The target was the lipopolysaccharide export system protein LptA from a Betaproteobacteria bacterium.

Target sequence: MMAKLLRVVFWGSLSISLWLASGLANAEKADKNKPIHIESDALRFDDREQVSVFTGNVVLTKGTIVIRAAEITVREDSKGNQFGVAKAAPGKLAFFRQKREGVDEFIEGEGEVIEYNGEQDWVRFSRQAIMRRLRGAQLADEAIGAVIQYDNTTDVFTVDGGASQGKAQPGGRGRVRVMLTPKQDTKASSEATPARPVPTPLVVTPALKERP

Starting minibinder: MKEYKIKGKIEANFGNYKNKKSRKKYLESLLAIADNAEDIEFEVDGKKVSKEEFKEKLEEKIKKLDE

Predicted structure:
């Protein structure tokens, strides 16, 4: 067992080395801790609501996360958790994409509204919701419904057809459509068994939550 | 580490204070965005202002949060 490095004198040095190696292998899994970058035509800060509203061809990136919408509203709570709501232009859908950590897979989603909860680490697609899982360039899974929520911590998504909302779609009747591709076959000898990523919380520079 | 690229307009609509910590952090972020903006139209409460006026207003609001 090697424990050192550290001359720096504490076991943390070994842990730090392990964190760095894991961090490189799990960089995409740490999207939650990456800075937000937003490009838009306009920004409006609303002091009363403590939100920032970006409008006009809005593109938000956060690590591997990309959101495209006509309007994105971003807020942050007193603990530094970030929340976002993306709204499509009328007649269009907002778009979400994120790379899954440790594998060559992407999650894509569309909806009239896309909600991101940075505290609980999930994304929700509402109204004409579509979600896709891509393996490389190939569509592997697809879900269509009124509401789809994807949980980043469990990699599970749920789909709701919307019948309970009282606004039954004409042919929908609360229907959900799902296509799933069996997983085992993709690795049937052509790929090594992927190592399970070790999710490690990274040191984040929290958005300042100090008190005055 | 917030990096925003705003191409045409930045506006601020000021109101009552609610959460002082969260508000101060937002105002400081907006100040940094404004400081780095070039050739951008600025508005405060619906009125067109200069970049310097916009920053001065933000600094005033931030200062009041420390009082």
């Amino acid at each position: 067992m090697m424990a050192k490095l550290l001359r720096v004198v504490f076991w943390g040095s070994l842990s730090i080395s392990l964190w760095l190696a894991s961090g490189l292998a799990n960089a995409e899994k740490a999207d939650k801790n990456k800075p937000i970058h937003i490009e838009s035509d306009a920004l409006r800060f609303d002091d009363r609501e403590q939100v920032s509203v970006f409008t006009g061809n809005v593109v938000l990136t956060k690590g591997t996360i990309v959101i495209r919408a006509a309007e994105i509203t971003v807020r942050e709570d007193s603990k530094g958790n970030q929340f976002g709501v993306a709204k499509a232009a009328p007649g269009k859908l907002a778009f979400f994409r994120q790379k899954r950590e440790g594998v060559d897979e992407f999650i894509e989603g569309e909806g009239e509204v896309i909600e991101y909860n940075g505290e609980q680490d999930w994304v929700r697609f509402s109204r004409q919701a579509i979600m896709r899982r891509l393996r490389g360039a190939q569509l592997a899974d697809e879900a269509i419904g009124a509401v789809i929520q994807y949980d980043n911590t469990t990699d599970v998504f749920t789909v709701d057809g919307g019948a309970s909302q009282g606004k039954a779609q004409p042919g929908g009747r609360g229907r959900v459509r799902v296509m799933l591709t069996p997983k085992q076959d993709t690795k049937a000898s052509s790929e090594a068994t992927p190592a399970r990523p070790v999710p490690t919380p990274l040191v984040v520079t929290p958005a300042l939550k100090e008190r005055p | 580490m917030k990096e925003y690229k705003i191409k045409g307009k930045i506006e601020a609509n000021f109101g009552n204070y609610k959460n002082k910590k969260s508000r101060k952090k937002y105002l400081e972020s907006l100040l940094a965005i404004a400081d780095n903006a070039e050739d951008i139209e600025f508005e405060v409460d619906g009125k067109k202002v200069s970049k310097e006026e916009f920053k001065e207003k933000l600094e005033e609001k931030i200062k009041k949060l420390d009082e």

All structures and binding effects described here were computed, not measured.

## Mutant 1

Two binder residues were swapped: Phe14 to Ser, in a loop against target Asp47, and Leu27 to Arg, in the first helix against target Phe45. The predicted effect was negative, so the starting design remained the baseline. No reliable binding pose emerged. Burying a charge against an aromatic ring may have been costly, though either swap could have been responsible.

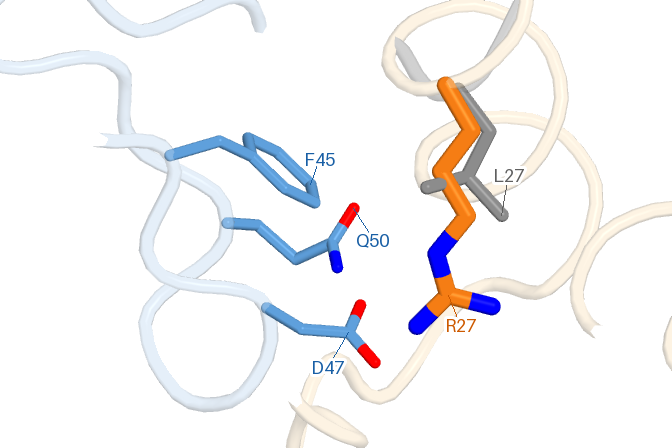
Leu27 to Arg near target Phe45, Asp47 and Gln50, with the old side chain gray, the new one orange and target residues blue. Only one of the repeated predictions is pictured each time, with dashes for its possible hydrogen bonds; the text goes by what most predictions agree on, which may be fewer bonds.

## Mutant 2

The swap Tyr17 to His altered a loop residue with no steady target contact. The predicted effect was neutral, and the baseline stood. Histidine only grazed target Asp47, probably too lightly to matter.

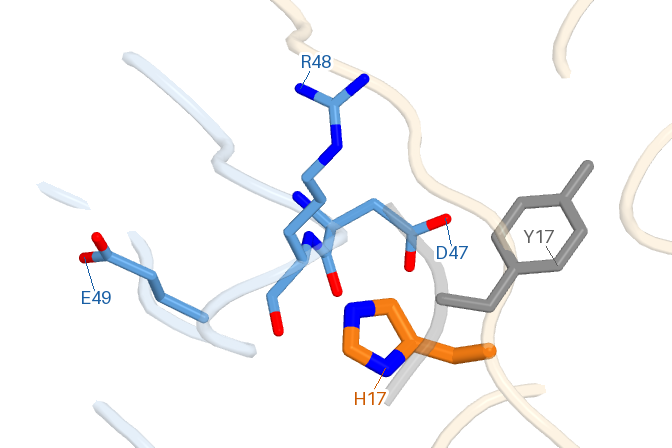
Tyr17 to His near target Asp47, Arg48 and Glu49.

## Mutant 3

This mutant combined Ala12 to Thr, Asn13 to Phe and Lys21 to Tyr. In the binder's second strand, Ala12 touched target Phe45, and Asn13 made backbone hydrogen bonds with target Phe45 and Asp47. Helical Lys21 had no steady partner. The trio was expected to hurt binding and was dropped. Its pose was uncertain; the larger side chains may have disturbed strand pairing.

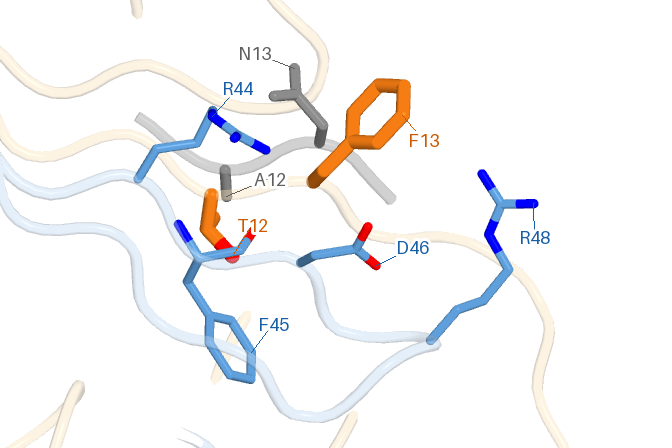
Asn13 to Phe and Ala12 to Thr near target Arg44, Phe45 and Asp46.

## Mutant 4

Next came Gly8 to Lys, Lys18 to Tyr and Arg23 to Lys. Among the loop residues, Gly8 shared a backbone hydrogen bond with target Asp41, while Lys18 made no lasting contact. Helical Arg23 formed a salt bridge with target Asp47 and leaned on target Gln50. With a negative predicted effect, the set was discarded. The binder could not be placed reliably, perhaps because it needed glycine's flexibility or arginine's broad charged tip.

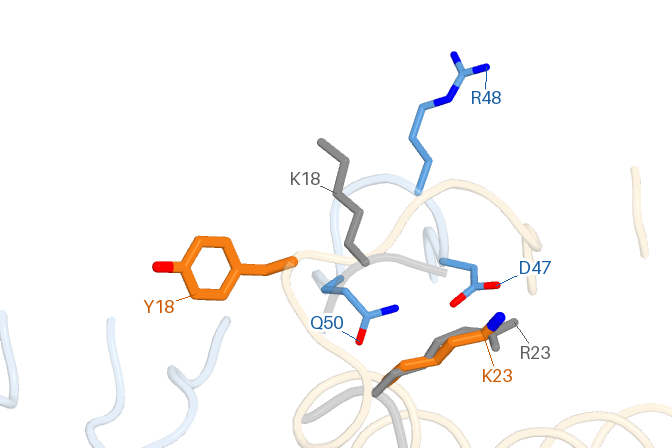
Arg23 to Lys and Lys18 to Tyr near target Asp47, Arg48 and Gln50.

## Mutant 5

Three loop swaps were made: Lys2 to Ser, Asn16 to Ser and Tyr17 to His. Lys2 had a salt bridge with target Glu76, Asn16 brushed target Asp47, and Tyr17 had no regular partner. Together they were expected to help, and this became the baseline. Ser2 grazed target Pro35 and Ile36, Ser16 grazed target Arg48, and His17 held no steady contact. These faint touches did not explain the gain.

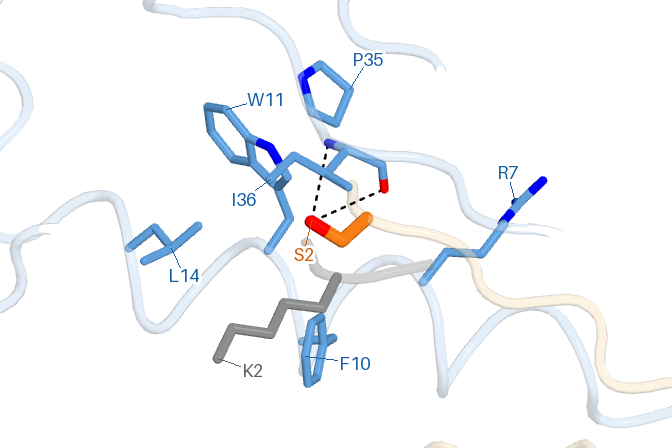
Lys2 to Ser near target Trp11, Pro35 and Ile36.

## Mutant 6

Glu3 to Ile was paired with Arg23 to Pro. In the binder's first strand, Glu3 lay against target His37 and made backbone hydrogen bonds with target Ile36 and Ile38. Arg23 still met target Asp47 and Gln50. The predicted effect was negative, leaving the baseline in place. No dependable pose was found. Proline removed the charge and may have distorted the helix, but its share of the loss was not isolated.

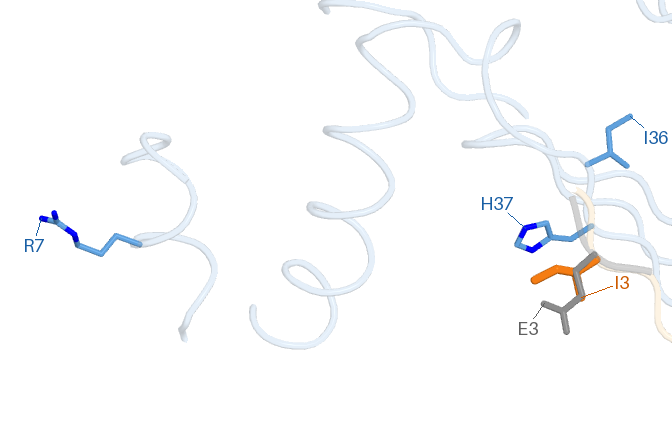
Glu3 to Ile near target Ile36 and His37.

## Mutant 7

Ser22 to Leu enlarged a first-helix residue that scarcely reached target Gln50. This swap was expected to help and was carried forward. Leucine rested on target Asp77, and binder Tyr26 gained contact with target Arg75. The longer nonpolar side chain probably covered surface that serine could not reach.

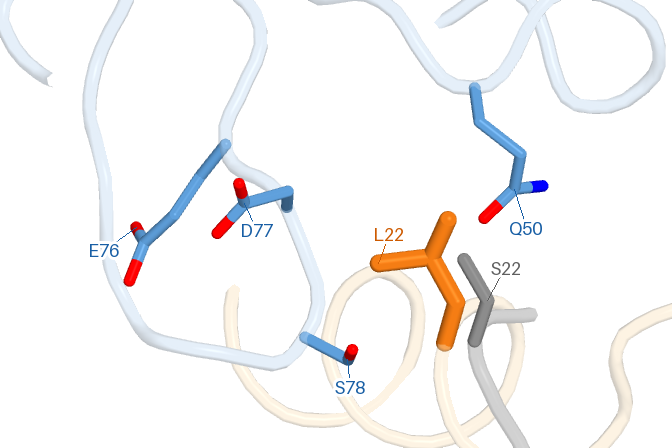
Ser22 to Leu near target Gln50, Glu76 and Asp77.

## Mutant 8

Gly15 to Glu changed a loop residue whose backbone hydrogen-bonded to target Asp47. The predicted effect was strongly negative, and glycine stayed. The mutant had no convincing pose. Glutamate may have been repelled by the target's aspartate, or strained a turn suited to glycine.

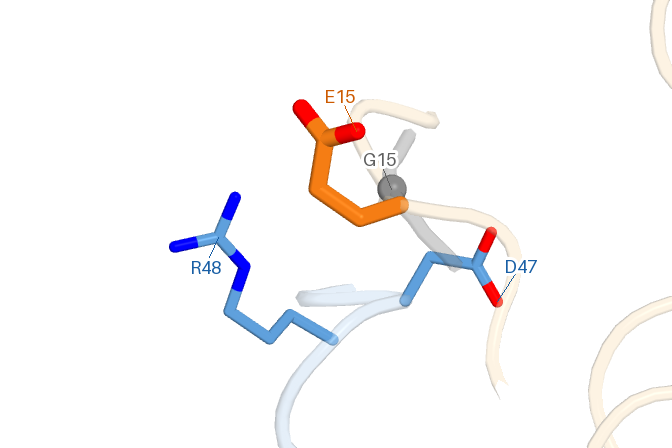
Gly15 to Glu near target Asp47 and Arg48.

## Mutant 9

Tyr26 to Asn shrank a well-connected residue in the first helix. The tyrosine touched target Phe45, Gln50, Arg75 and Glu76, and hydrogen-bonded to the backbone of target Gln50 and Glu76. The swap was expected to help greatly, making this the new baseline.

Asparagine kept contact with target Phe45 and hydrogen-bonded to target Gln50. Binder Leu22 now rested on that glutamine and binder Ser2 bonded to the backbone of target Ile36, although binder Arg23 lost a hydrogen bond to target Gln50. The smaller side chain may have let the helix settle more comfortably; many contacts need not mean a good fit.

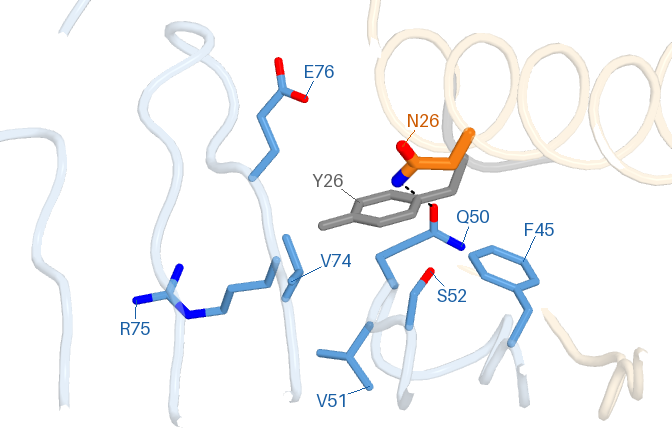
Tyr26 to Asn near target Phe45, Gln50, Arg75 and Glu76.

## Mutant 10

The swaps were Lys18 to Glu and Asn19 to Asp in a loop, and Phe42 to Tyr in the third strand. Only Asn19 reached the target, brushing its Ser78. Predicted binding held steady, and none was kept. Contacts were unchanged, as might be expected so far out on the interface's margins.

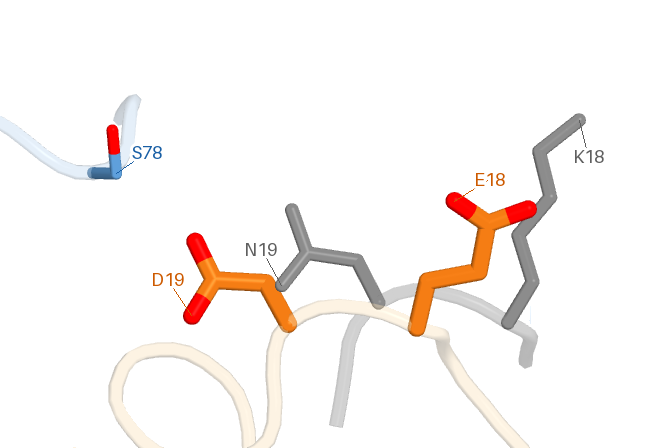
Asn19 to Asp and Lys18 to Glu near target Ser78.

## Mutant 11

Ala12 to Val revisited a strand position now only just touching target Phe45. It was expected neither to help nor to hurt, so alanine remained. Valine touched the ring just as lightly, apparently adding no useful packing.

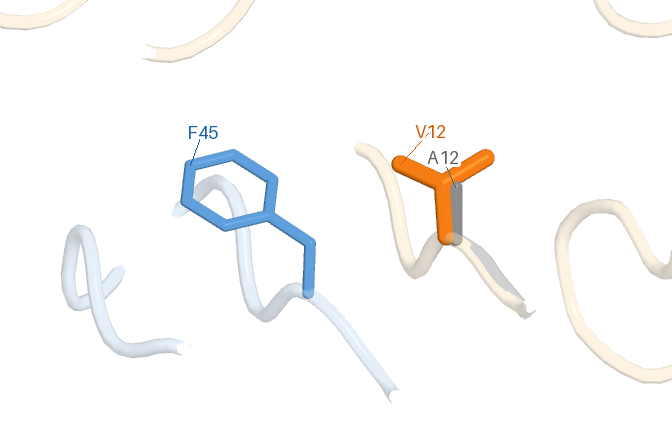
Ala12 to Val beside target Phe45.

## Mutant 12

Ile6 to Thr came with Lys25 to Thr. Ile6, in the first strand, nestled against target Ala42, Leu43 and Phe54, while helical Lys25 formed a salt bridge with target Glu76. The pair had a negative predicted effect and was set aside. Neither threonine held a steady contact, and binder Ser2 and Lys5 also lost interactions. Threonine was probably too short and polar for the hydrophobic patch, though the lost salt bridge may have contributed.

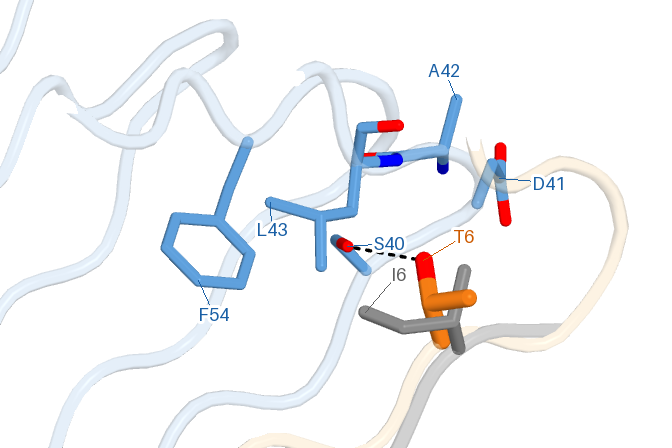
Ile6 to Thr near target Ala42, Leu43 and Phe54.

## Mutant 13

Two strand swaps followed, Lys5 to Arg and Ala12 to Glu. Lys5 lay on target Glu39 and made backbone hydrogen bonds with target Ile38 and Ser40; Ala12 grazed target Phe45. They were expected to hurt badly, and the baseline was retained. Arg5 preserved lysine's contacts. Glu12 pressed on target Phe45 but brought its charge near target Asp47, and binder Phe14 lost contact with that aspartate. Repulsion seemed the likeliest cause, especially as uncharged valine had been tolerated there.

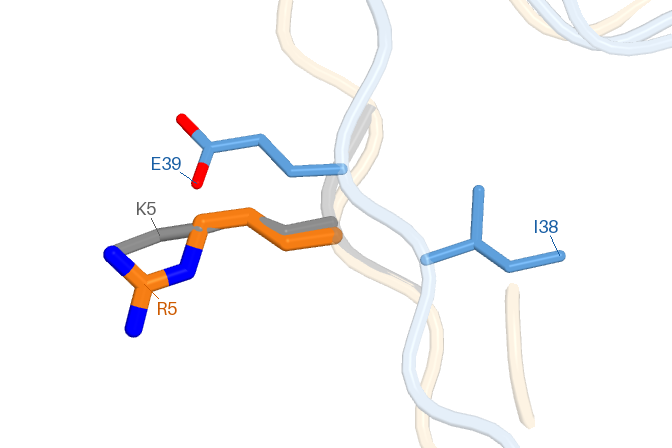
Lys5 to Arg near target Ile38 and Glu39.

## Mutant 14

Here Ile33 to Ala accompanied Lys64 to Glu. Ile33, in the first helix, touched target Leu43; Lys64, in the second, had no steady target partner. The predicted effect was positive, and both entered the baseline. Neither new residue held a target contact, but binder Tyr4 and Leu30 now met target Leu43. Binder Glu3 gained a hydrogen bond to target His37, while binder Ser2 lost its bond to target Ile36. Trimming isoleucine may have let its neighbors close in, although neither swap was tested alone.

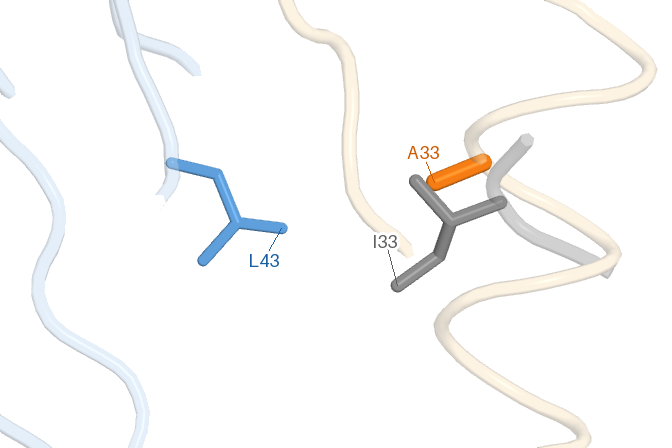
Ile33 to Ala beside target Leu43.

## Mutant 15

Glu11 to Ala shortened a strand residue that lay against target Arg44 and made backbone hydrogen bonds with target Leu43 and Phe45. The predicted effect was neutral, and glutamate stayed. Alanine kept these contacts, though binder Lys9 now sat near the like-charged target Arg44. The backbone probably did most of the work here.

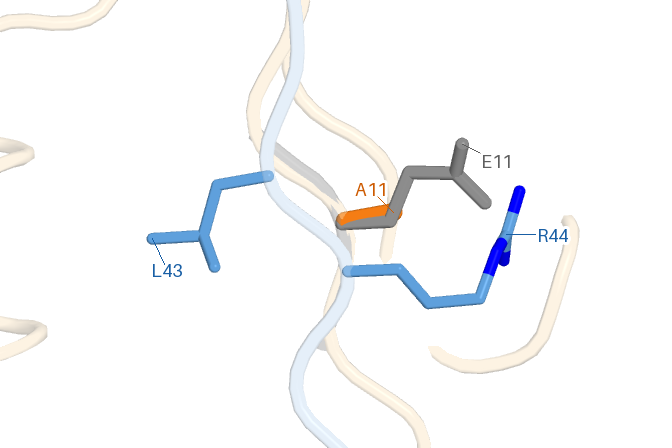
Glu11 to Ala near target Leu43 and Arg44.

## Mutant 16

Met1 to Val and Ser16 to Gln altered loop residues that skimmed the target, the first at its Pro35 and Ile36, the second at its Asp47 and Arg48. No real change in binding was predicted, and neither was adopted. The same light contacts persisted, suggesting permissive positions.

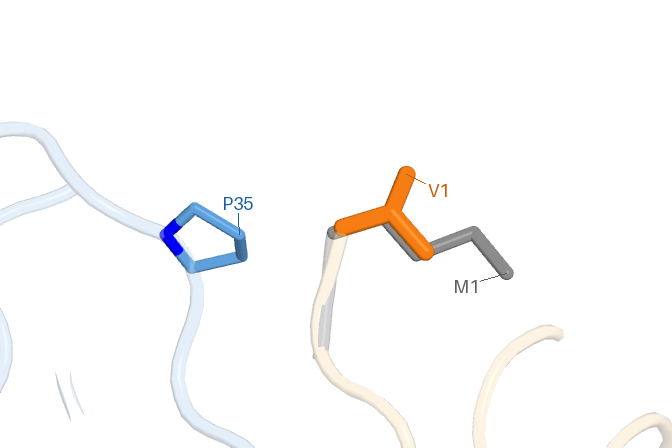
Met1 to Val beside target Pro35.

## Mutant 17

Phe14 to Tyr added a hydroxyl to the loop ring resting on target Asp47. With a neutral predicted effect, the baseline held. Tyrosine packed similarly, and its hydroxyl apparently found no target partner.

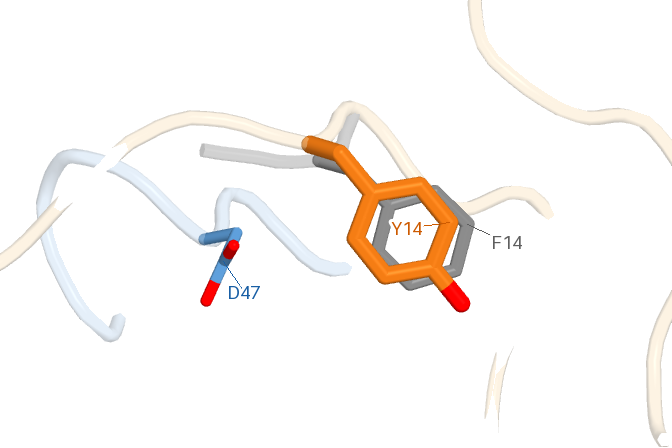
Phe14 to Tyr beside target Asp47.

## Mutant 18

This mutant carried Glu3 to Gln, Lys9 to Ile and Lys25 to Asp. Glu3 hydrogen-bonded to target His37, Lys9 paired through its backbone with target Asp41 and Leu43, and Lys25 formed a salt bridge with target Glu76. The set was expected to make little difference and was not kept. Gln3 preserved glutamate's contacts, Ile9 kept the pairing and added contact with target Ala42, and Asp25 lost touch with the target. The salt bridge therefore looked dispensable, unless the other swaps compensated.

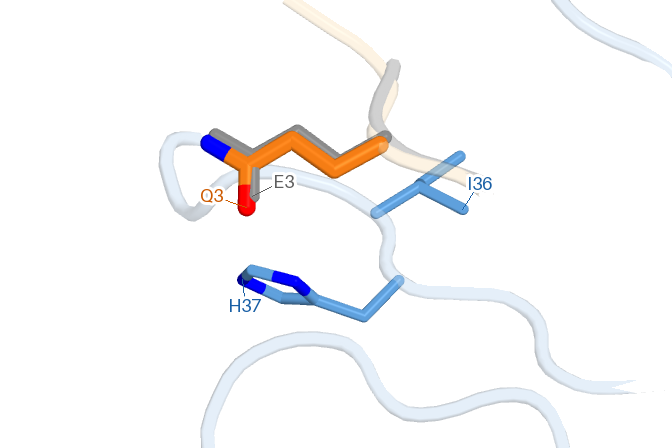
Glu3 to Gln near target Ile36 and His37.

## The best design

Mutant 14 was best overall, with a confidently modelled interface and predicted binding far better than the starting design's. It carried Lys2 to Ser, Asn16 to Ser, Tyr17 to His, Ser22 to Leu, Tyr26 to Asn, Ile33 to Ala and Lys64 to Glu.

Final sequence: MSEYKIKGKIEANFGSHKNKKLRKKNLESLLAAADNAEDIEFEVDGKKVSKEEFKEKLEEKIKELDE

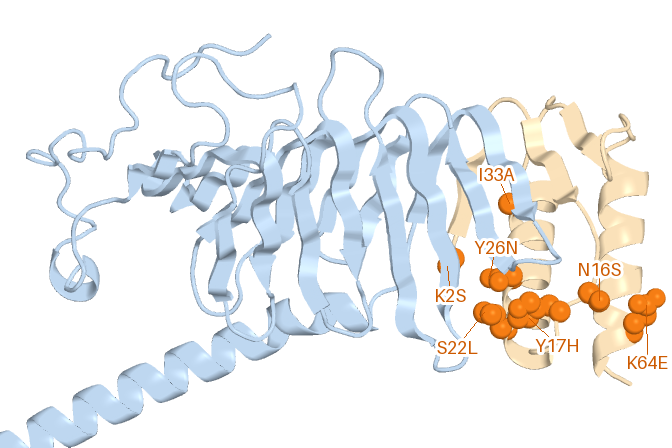
The final complex, with the target pale blue, the binder pale orange and side chains that differ from the start as orange spheres.

## What the target wants

The predictions favored backbone pairing between binder residues 3 to 13 and the target's Ile36 to Asp47, with some side-chain freedom at binder positions 9 and 11. Nonpolar packing accompanied it: binder Tyr4, Ile6, Leu27 and Leu30 covered target Leu43, Phe45 and Phe54.

Near target Gln50, they favored leucine at binder position 22 and a compact, hydrogen-bonding asparagine at 26 rather than tyrosine. Around target Asp47, the favored binder had an aromatic ring at 14, glycine at 15 and arginine at 23, although the arginine was never changed alone.

The predictions argued most strongly against glutamate near target Asp47, at binder position 15 and probably 12. More tentatively, they disfavored polar or charged replacements for binder Ile6 and Leu27, and proline in the contacting helix.